The target is a putative fimbrial usher from Klebsiella pneumoniae, possibly just one domain of it. The site is mostly beta strand, with adjoining loops, and mixes nonpolar and polar side chains. The binder is a 126-residue nanobody, numbered sequentially rather than by an antibody scheme. All structures and binding effects here are predicted by computation, not measured.

Target sequence: MSNFWGAVHPTRGAIVRAEYKTAIGHRVLMTLTRPGGKPVPFGAMASLLKSEENASIVGDGGEVLLSGLPQKGTLQVKWGNGQGQETTCRADYIAHKSAGASGLWNATSVCQ

Starting nanobody, the initial lead: QVQLVESGGGLVQAGDSLRLSCAASGRTISGYIMGWFRQALGKEREFVAVITGNGGFTYYTDSVKGRFTISRDNAKNTVYLQMNSLKPEDTAVYYCARLVILRGLMFRRPEGYGYWGQGTQVTVSS

Co-folded model of the target and the binder:
């Protein structure tokens, strides 16, 4: 079988479906903490590593809603300290489907 | 390139409501952080409200909390500002914009934004 999976025949939709398999992702309610247990600060900017699309802002308690996320991945999180310094951390996550909300997933991760 | 056009302003009396719209064209604003600012005559442009691309975070300047609501309809490529219980001090030109500097607390500052609309005048008489 050449590259196709690859194939253009309609009944062999593997190629066609592979061409349409793009960043369909999940809505994930993320709770982000720092080493030591304190939440990531309110107002921090969070996004997938190497992507600024669908960036979001961390709210109270380190909570942030992100869309378009794969089930597993790495976030980059940035915030300032008000004195011109910027802190960056990374959070690896694995999301799990929420029992109570249609289409919502949850994750908790330490950002370091 | 995105173009933003605000609409829905006008002359109203104190206590009235208005809904502002910010229609985007040229590019989608889906997935981008959008804000509302206002500028009263003789004053600097000030932050009013912000909403993230998925709507999961909203934030308001203190003077409008509980009265104004920012929302979005990504299918219509539009952001809204519902303004209730309007006061004479809400009189200003209202602008929408897209956040372009993705660093903490820049969402509250005009310097964080790049693509500005032309504005819509809101005038509240007592």
């Amino acid at each position: 079988m050449s590259n196709f999976w690859g194939a253009v025949h309609p009944t062999r939709g593997a190629i066609v479906r592979a061409e349409y398999k793009t960043a369909i992702g999940h809505r994930v309610l993320m709770t982000l903490t720092r080493p030591g247990g304190k939440p990531v600060p309110f107002g921090a900017m969070a996004s997938l590593l190497k992507s600024e699309e669908n960036a979001s802002i961390v709210g109270d308690g380190g909570e942030v809603l992100l869309s378009g996320l794969p089930q597993k991945g790495t976030l980059q999180v940035k915030w300032g300290n008000g004195q011109g310094q910027e802190t960056t951390c990374r959070a690896d996550y694995i999301a799990h489907k929420s029992a109570g909300a249609s289409g919502l997933w949850n994750a908790t991760s330490v950002c370091q | 390139q995105v173009q933003l056009v605000e609409s829905g302003g006008g002359l109203v009396q104190a206590g009235d409501s208005l809904r502002l719209s910010c229609a985007a064209s040229g590019r989608t604003i889906s997935g981008y952080i959008m804000g509302w600012f206002r500028q009263a005559l003789g004053k600097e442009r000030e932050f009013v409200a912000v909403i993230t691309g998925n709507g999961g975070f909203t934030y308001y300047t203190d003077s409008v909390k509980g009265r104004f609501t920012i929302s979005r309809d990504n299918a219509k490529n539009t952001v809204y500002l519902q303004m209730n219980s309007l006061k004479p001090e809400d009189t200003a030109v209202y602008y929408c914009a897209r956040l372009v500097i993705l660093r903490g607390l820049m969402f509250r500052r005009p310097e964080g934004y790049g693509y500005w609309g032309q504005g819509t005048q809101v005038t509240v008489s007592s």

Substitutions always refer to the binder, and each mutant is made from the current lead and compared with it.

Would you keep or drop the mutant with N54->E and G56->L in CDR2 and L105->F in CDR3?

Result: Drop it; predicted binding suffers, and no reliable complex emerges. Binder N54 hydrogen-bonds to target S67 and the backbone of target L65, while binder G56 and L105 only graze the target. Glutamate lacks asparagine's donor group, which may matter, but the substitutions cannot be judged separately.

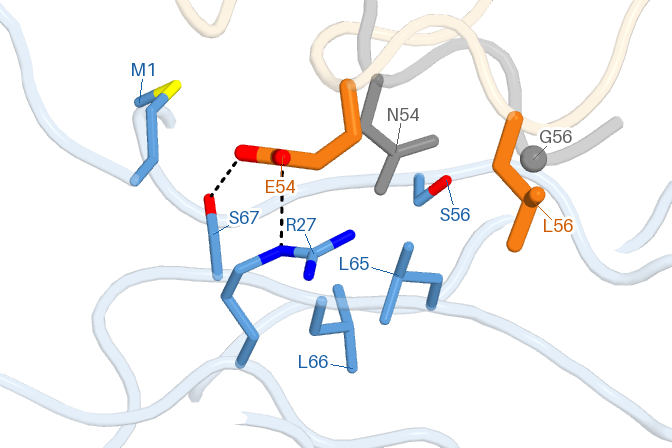
N54->E and G56->L near target S56, L65 and S67, with old side chains gray, new ones orange and target residues blue. Here and below, any dashes link polar atoms that lie close in one sampled model; only those that persist from model to model count as bonds in the text.

Is the L102->F mutant going to bind the target worse?

Result: Yes, worse by prediction, with no dependable pose. In CDR3, L102 rests against target M45 and E52. A rigid aromatic ring may fit that space poorly.

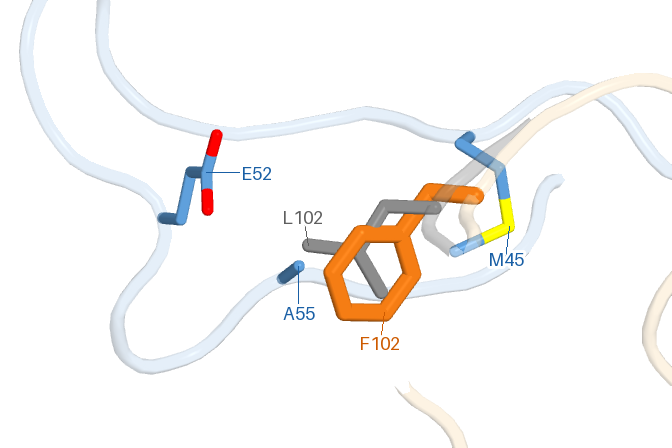
L102->F laid onto the lead's pose, with target M45, E52 and A55.

Does the F57->D mutant bind better or worse than the current lead?

Result: Worse; modelled binding drops and its placement becomes uncertain. The CDR2 ring of F57 covers target F42, I57, V58 and G59. Aspartate probably loses that nonpolar packing and brings a charge that is costly to bury.

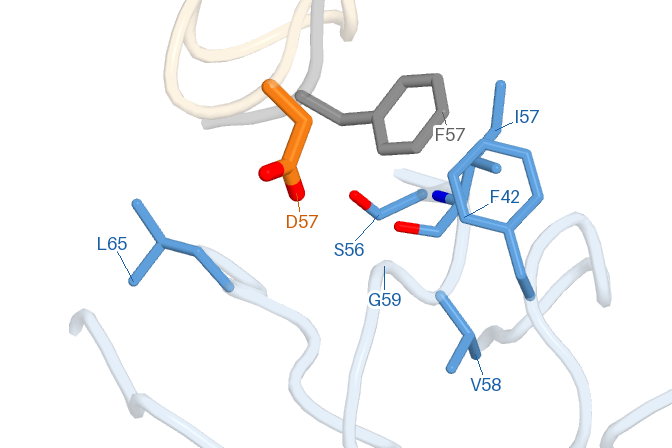
F57->D laid onto the lead's pose, with target F42, I57, V58 and G59.

Would the F57->N mutant be a stronger or a weaker candidate?

Result: Weaker, the prediction suggests, again without a trustworthy pose. Asparagine is neutral, so charge alone cannot explain both losses. This patch seems to need a large nonpolar partner.

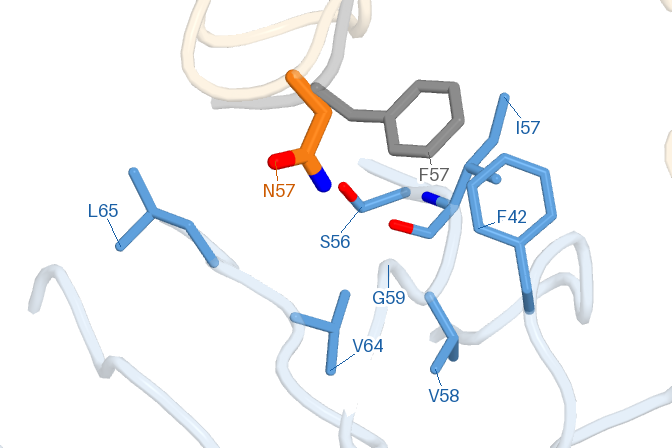
F57->N laid onto the lead's pose, with target F42, I57, V58 and G59.

Does combining F57->N, R103->T and F107->H gain or lose affinity?

Result: It loses predicted affinity and has no settled pose. In the lead's CDR3, R103 lies against target E86 and F107 against target I57. F57->N is already unfavorable alone, so this says little about the other substitutions.

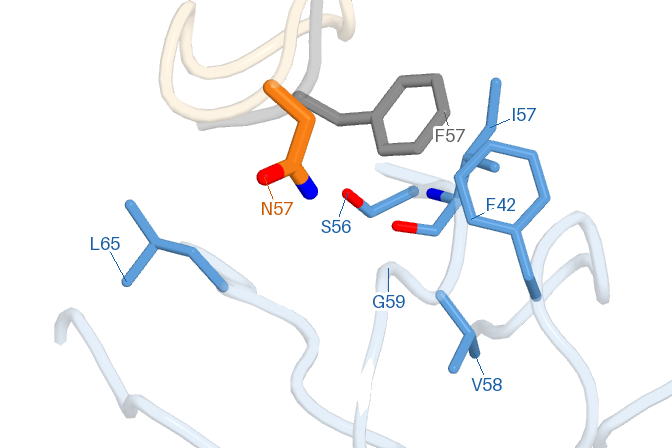
F57->N from the triple mutant laid onto the lead's pose, with target F42, I57 and G59.

Is the V100->Q mutant likely to gain or lose affinity?

Result: Likely to gain, by computation, and it becomes the current lead. Neither valine nor glutamine at this CDR3 position touches the target consistently, so contacts do not explain the gain. An effect on loop shape is possible.

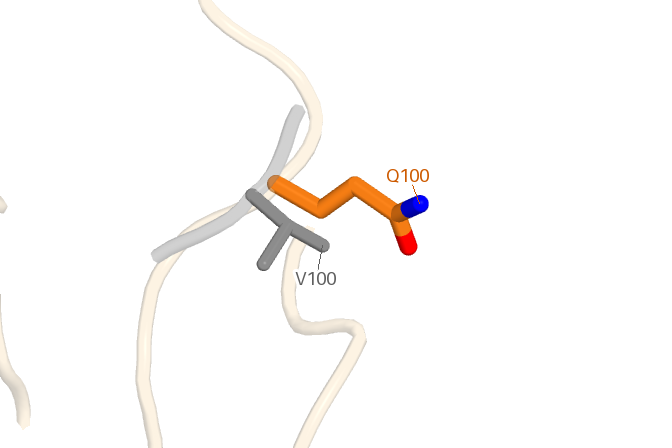
V100->Q, with no target residue close enough to draw.

Would you keep the Y59->F mutant or drop it?

Result: Either way; predicted binding hardly shifts, and the lead retains Y59. Both rings meet target F42 from CDR2, suggesting that the hydroxyl adds little.

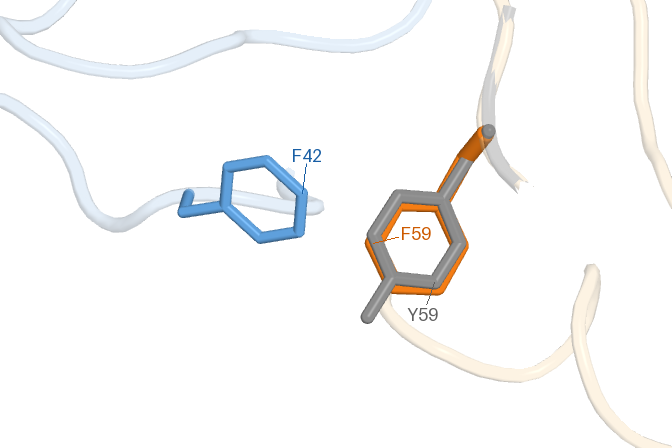
Y59->F beside target F42.

Is the L105->F mutant going to bind worse?

Result: No, about equally in the model, so the lead stands. Leucine skims target F42 and G43, whereas phenylalanine settles against target G80. The ring is tolerated, but its new contact brings no evident benefit.

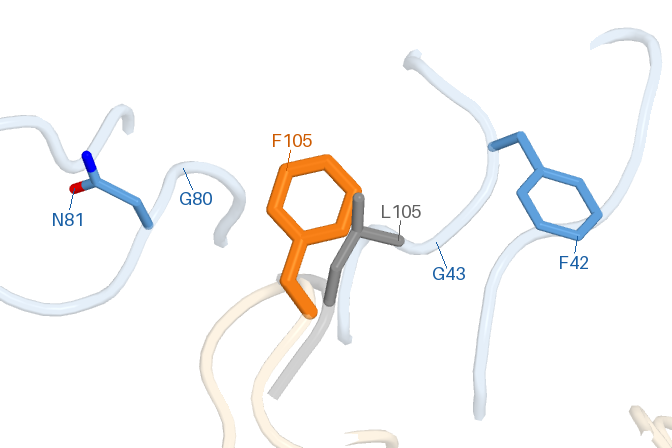
L105->F with target F42, G43, G80 and N81.

Does the I33->H mutant bind better or worse than the current lead?

Result: Far worse by prediction, with no credible docking. In CDR1, I33 nestles against target A55 and I57. Histidine's flat, polar ring probably matches these aliphatic side chains badly.

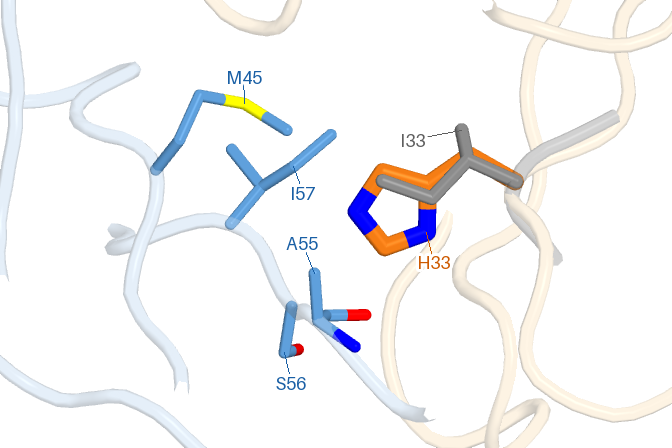
I33->H laid onto the lead's pose, with target M45, A55 and I57.

Would G56->H, R103->S and L105->V together make a stronger or a weaker candidate?

Result: Stronger, the model suggests, and all are carried forward. H56 lies against target L65, which glycine only brushed. S103 hydrogen-bonds to target E86, where arginine simply made contact, and V105 moves from the edge of target F42 and G43 onto G80. Binder Y32 also picks up target E53, and binder F107 reaches target M45. The fit looks closer, though no single substitution can take the credit.

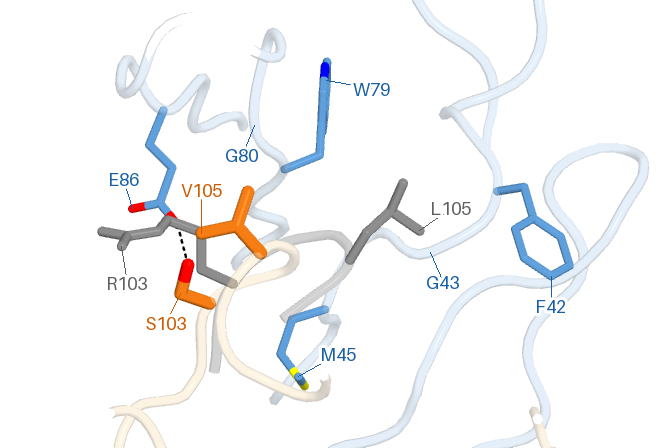
R103->S and L105->V with target F42, G43, G80 and E86.

Does the T58->R mutant gain or lose affinity?

Result: It gains predicted affinity and becomes the current lead. Neither side chain at this CDR2 position holds a lasting contact with the target, so the interface offers no direct explanation.

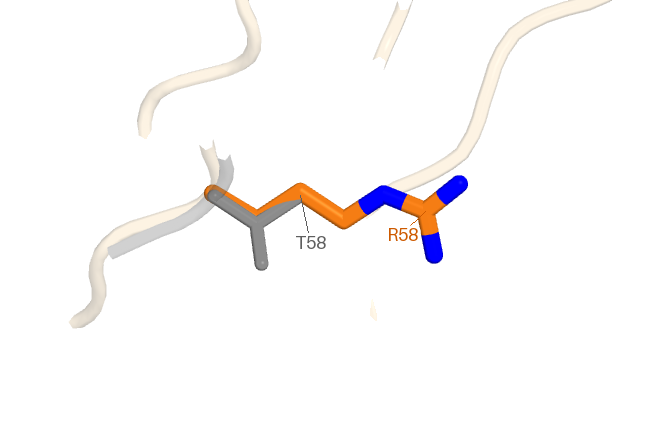
T58->R, with no target residue close enough to draw.

Is the L102->Y mutant likely to gain or lose affinity?

Result: It is predicted to lose a great deal. Tyrosine touches target M45, E52 and A55 just as leucine does, but binder Y32 parts from target E53. As with phenylalanine, a ring here may be too bulky for the surrounding loops to sit well.

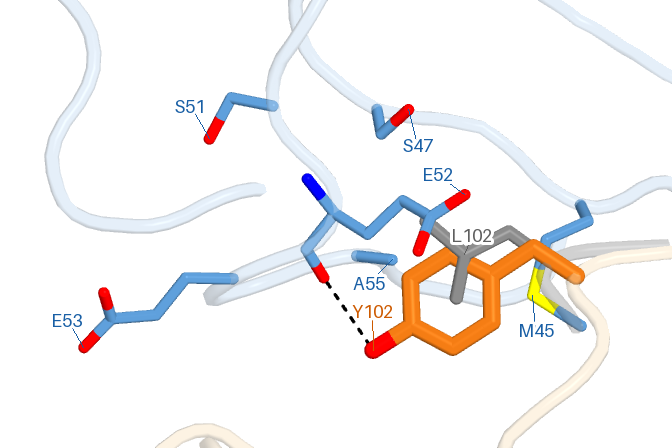
L102->Y with target M45, E52, E53 and A55.

Would you keep or drop the mutant with Y32->A, L102->N and S103->T?

Result: Drop it; computed binding suffers. A32 no longer reaches target E53, N102 leaves target M45, E52 and A55 for a glancing contact with K78, and T103 lacks serine's hydrogen bond to target E86. Binder I101 gains target E52 and A55, but the backbone bond between binder G31 and target N54 disappears, as do the contacts of binder V105 with target G80 and binder F107 with target M45. The loss cannot be pinned on one substitution.

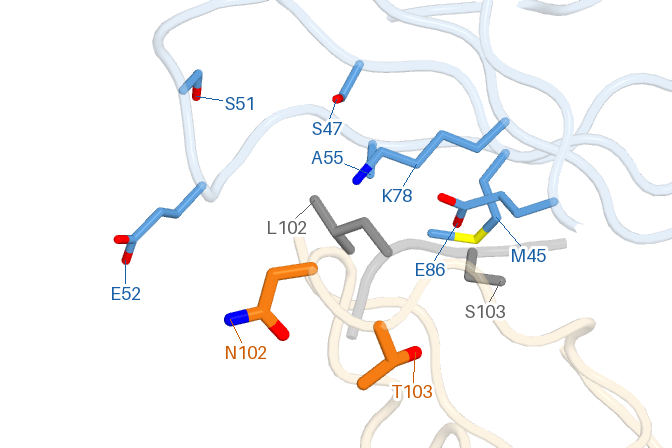
L102->N and S103->T with target M45, E52, K78 and E86.

Is the mutant with T52->S, H56->G and L99->F going to bind worse?

Result: Yes, much worse by prediction, and no reliable pose remains. In the lead, CDR2's T52 contacts target S56 and I57, H56 covers target L65, and CDR3's L99 meets target M45. Trimming CDR2 may remove packing while the new ring may crowd M45; their shares are unknown.

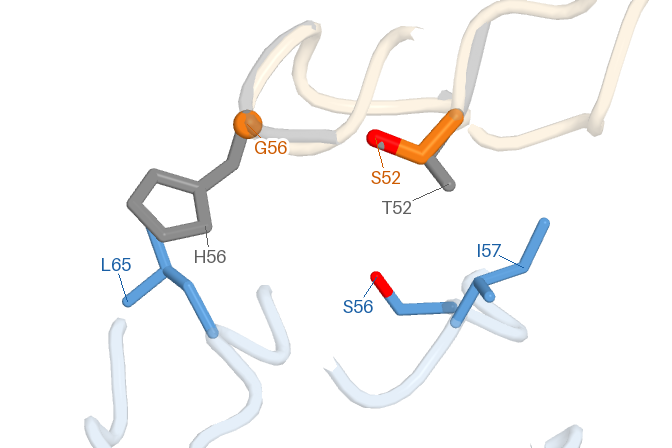
T52->S and H56->G laid onto the lead's pose, with target S56, I57 and L65.

Does the mutant with L102->A and S103->K bind better or worse than the current lead?

Result: Better; modelled binding improves, and both substitutions join the lead. Leucine's packing against target M45, E52 and A55 gives way to hydrogen bonds from the backbone of binder A102 and I101 to target E52. K103 gives up serine's bond to target E86 and finds no regular partner. Binder V105 shifts from target G80 to K78, while binder I33 and F107 leave target M45. A smaller residue at 102 may let the backbone approach E52, but neither substitution is tested alone.

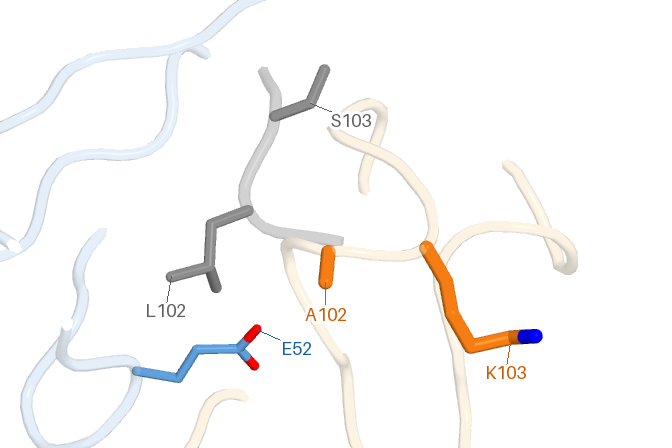
L102->A and S103->K beside target E52, with the old binder laid onto the new pose.

Would the Y32->R mutant be a stronger or a weaker candidate?

Result: Much weaker, the prediction suggests. Tyrosine lies along target E52 and E53, whereas arginine forms a salt bridge with E52. Meanwhile binder G31 loses its backbone bond to target N54, binder A102 its bond to target E52, and binder M106 its contact with target G80. Arginine may compete with CDR3 for E52, costing more than the charge pair returns.

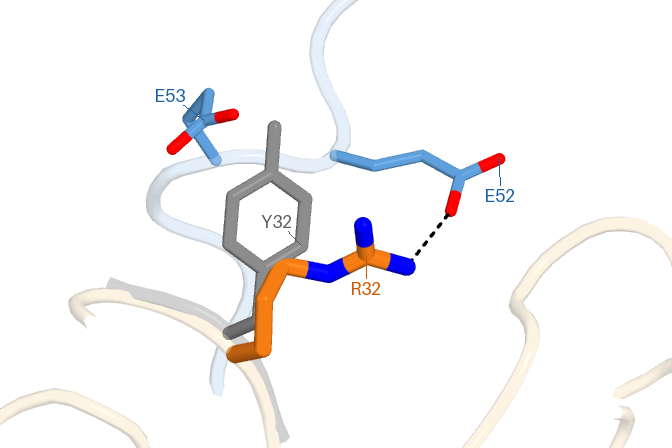
Y32->R with target E52 and E53.

Does the N54->L mutant gain or lose affinity?

Result: It loses predicted affinity heavily and cannot be placed with confidence. Leucine is close to asparagine in size but cannot make its side-chain hydrogen bonds to target S67 and the L65 backbone. Together with the earlier glutamate mutant, this suggests a need for a neutral, hydrogen-bonding side chain.

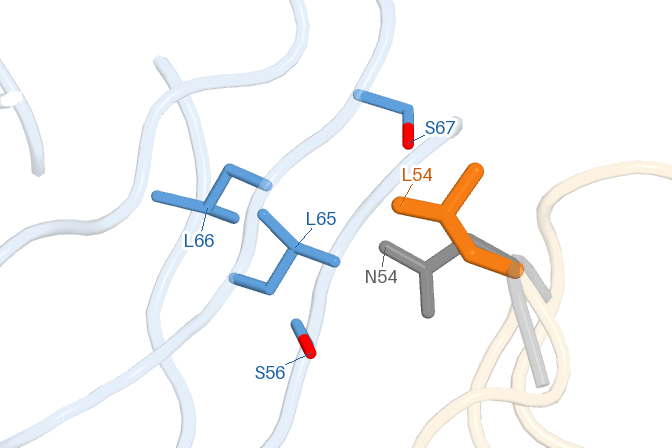
N54->L laid onto the lead's pose, with target L65, L66 and S67.

The best design overall carries G56->H, T58->R, V100->Q, L102->A, R103->K and L105->V. It is predicted to bind far better than the starting nanobody, with a confidently modelled interface.

Final sequence: QVQLVESGGGLVQAGDSLRLSCAASGRTISGYIMGWFRQALGKEREFVAVITGNGHFRYYTDSVKGRFTISRDNAKNTVYLQMNSLKPEDTAVYYCARLQIAKGVMFRRPEGYGYWGQGTQVTVSS

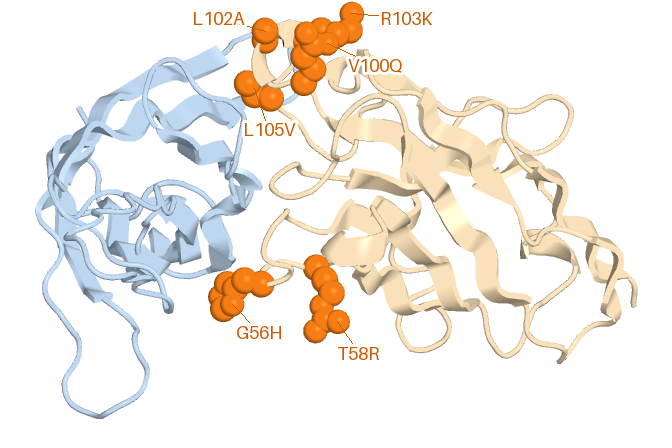
The final complex, with the target pale blue, the binder pale orange and side chains that differ from the start as orange spheres.

The predictions favor a nonpolar core around target I57 and F42: aliphatic I33 and aromatic F57 on the binder, supported by V50, T52, F107 and either tyrosine or phenylalanine at 59. Beside it, they favor binder N54 for its hydrogen bonds to target L65 and S67, with H56 against L65.

At the target's acidic loop, they favor tyrosine at binder 32 and backbone hydrogen bonds, from binder G31 to target N54 and from binder I101 and A102 to target E52. Binder L99 covers target M45, while V105 and M106 line the region around target K78 to G82 and E86. Binder Q100 and R58 help for reasons the contacts do not reveal, and position 103 seems not to need a direct partner.

The models argue against small polar residues at binder 57, histidine at 33, leucine at 54, aromatic rings at 102 and arginine at 32, even though that arginine makes a salt bridge.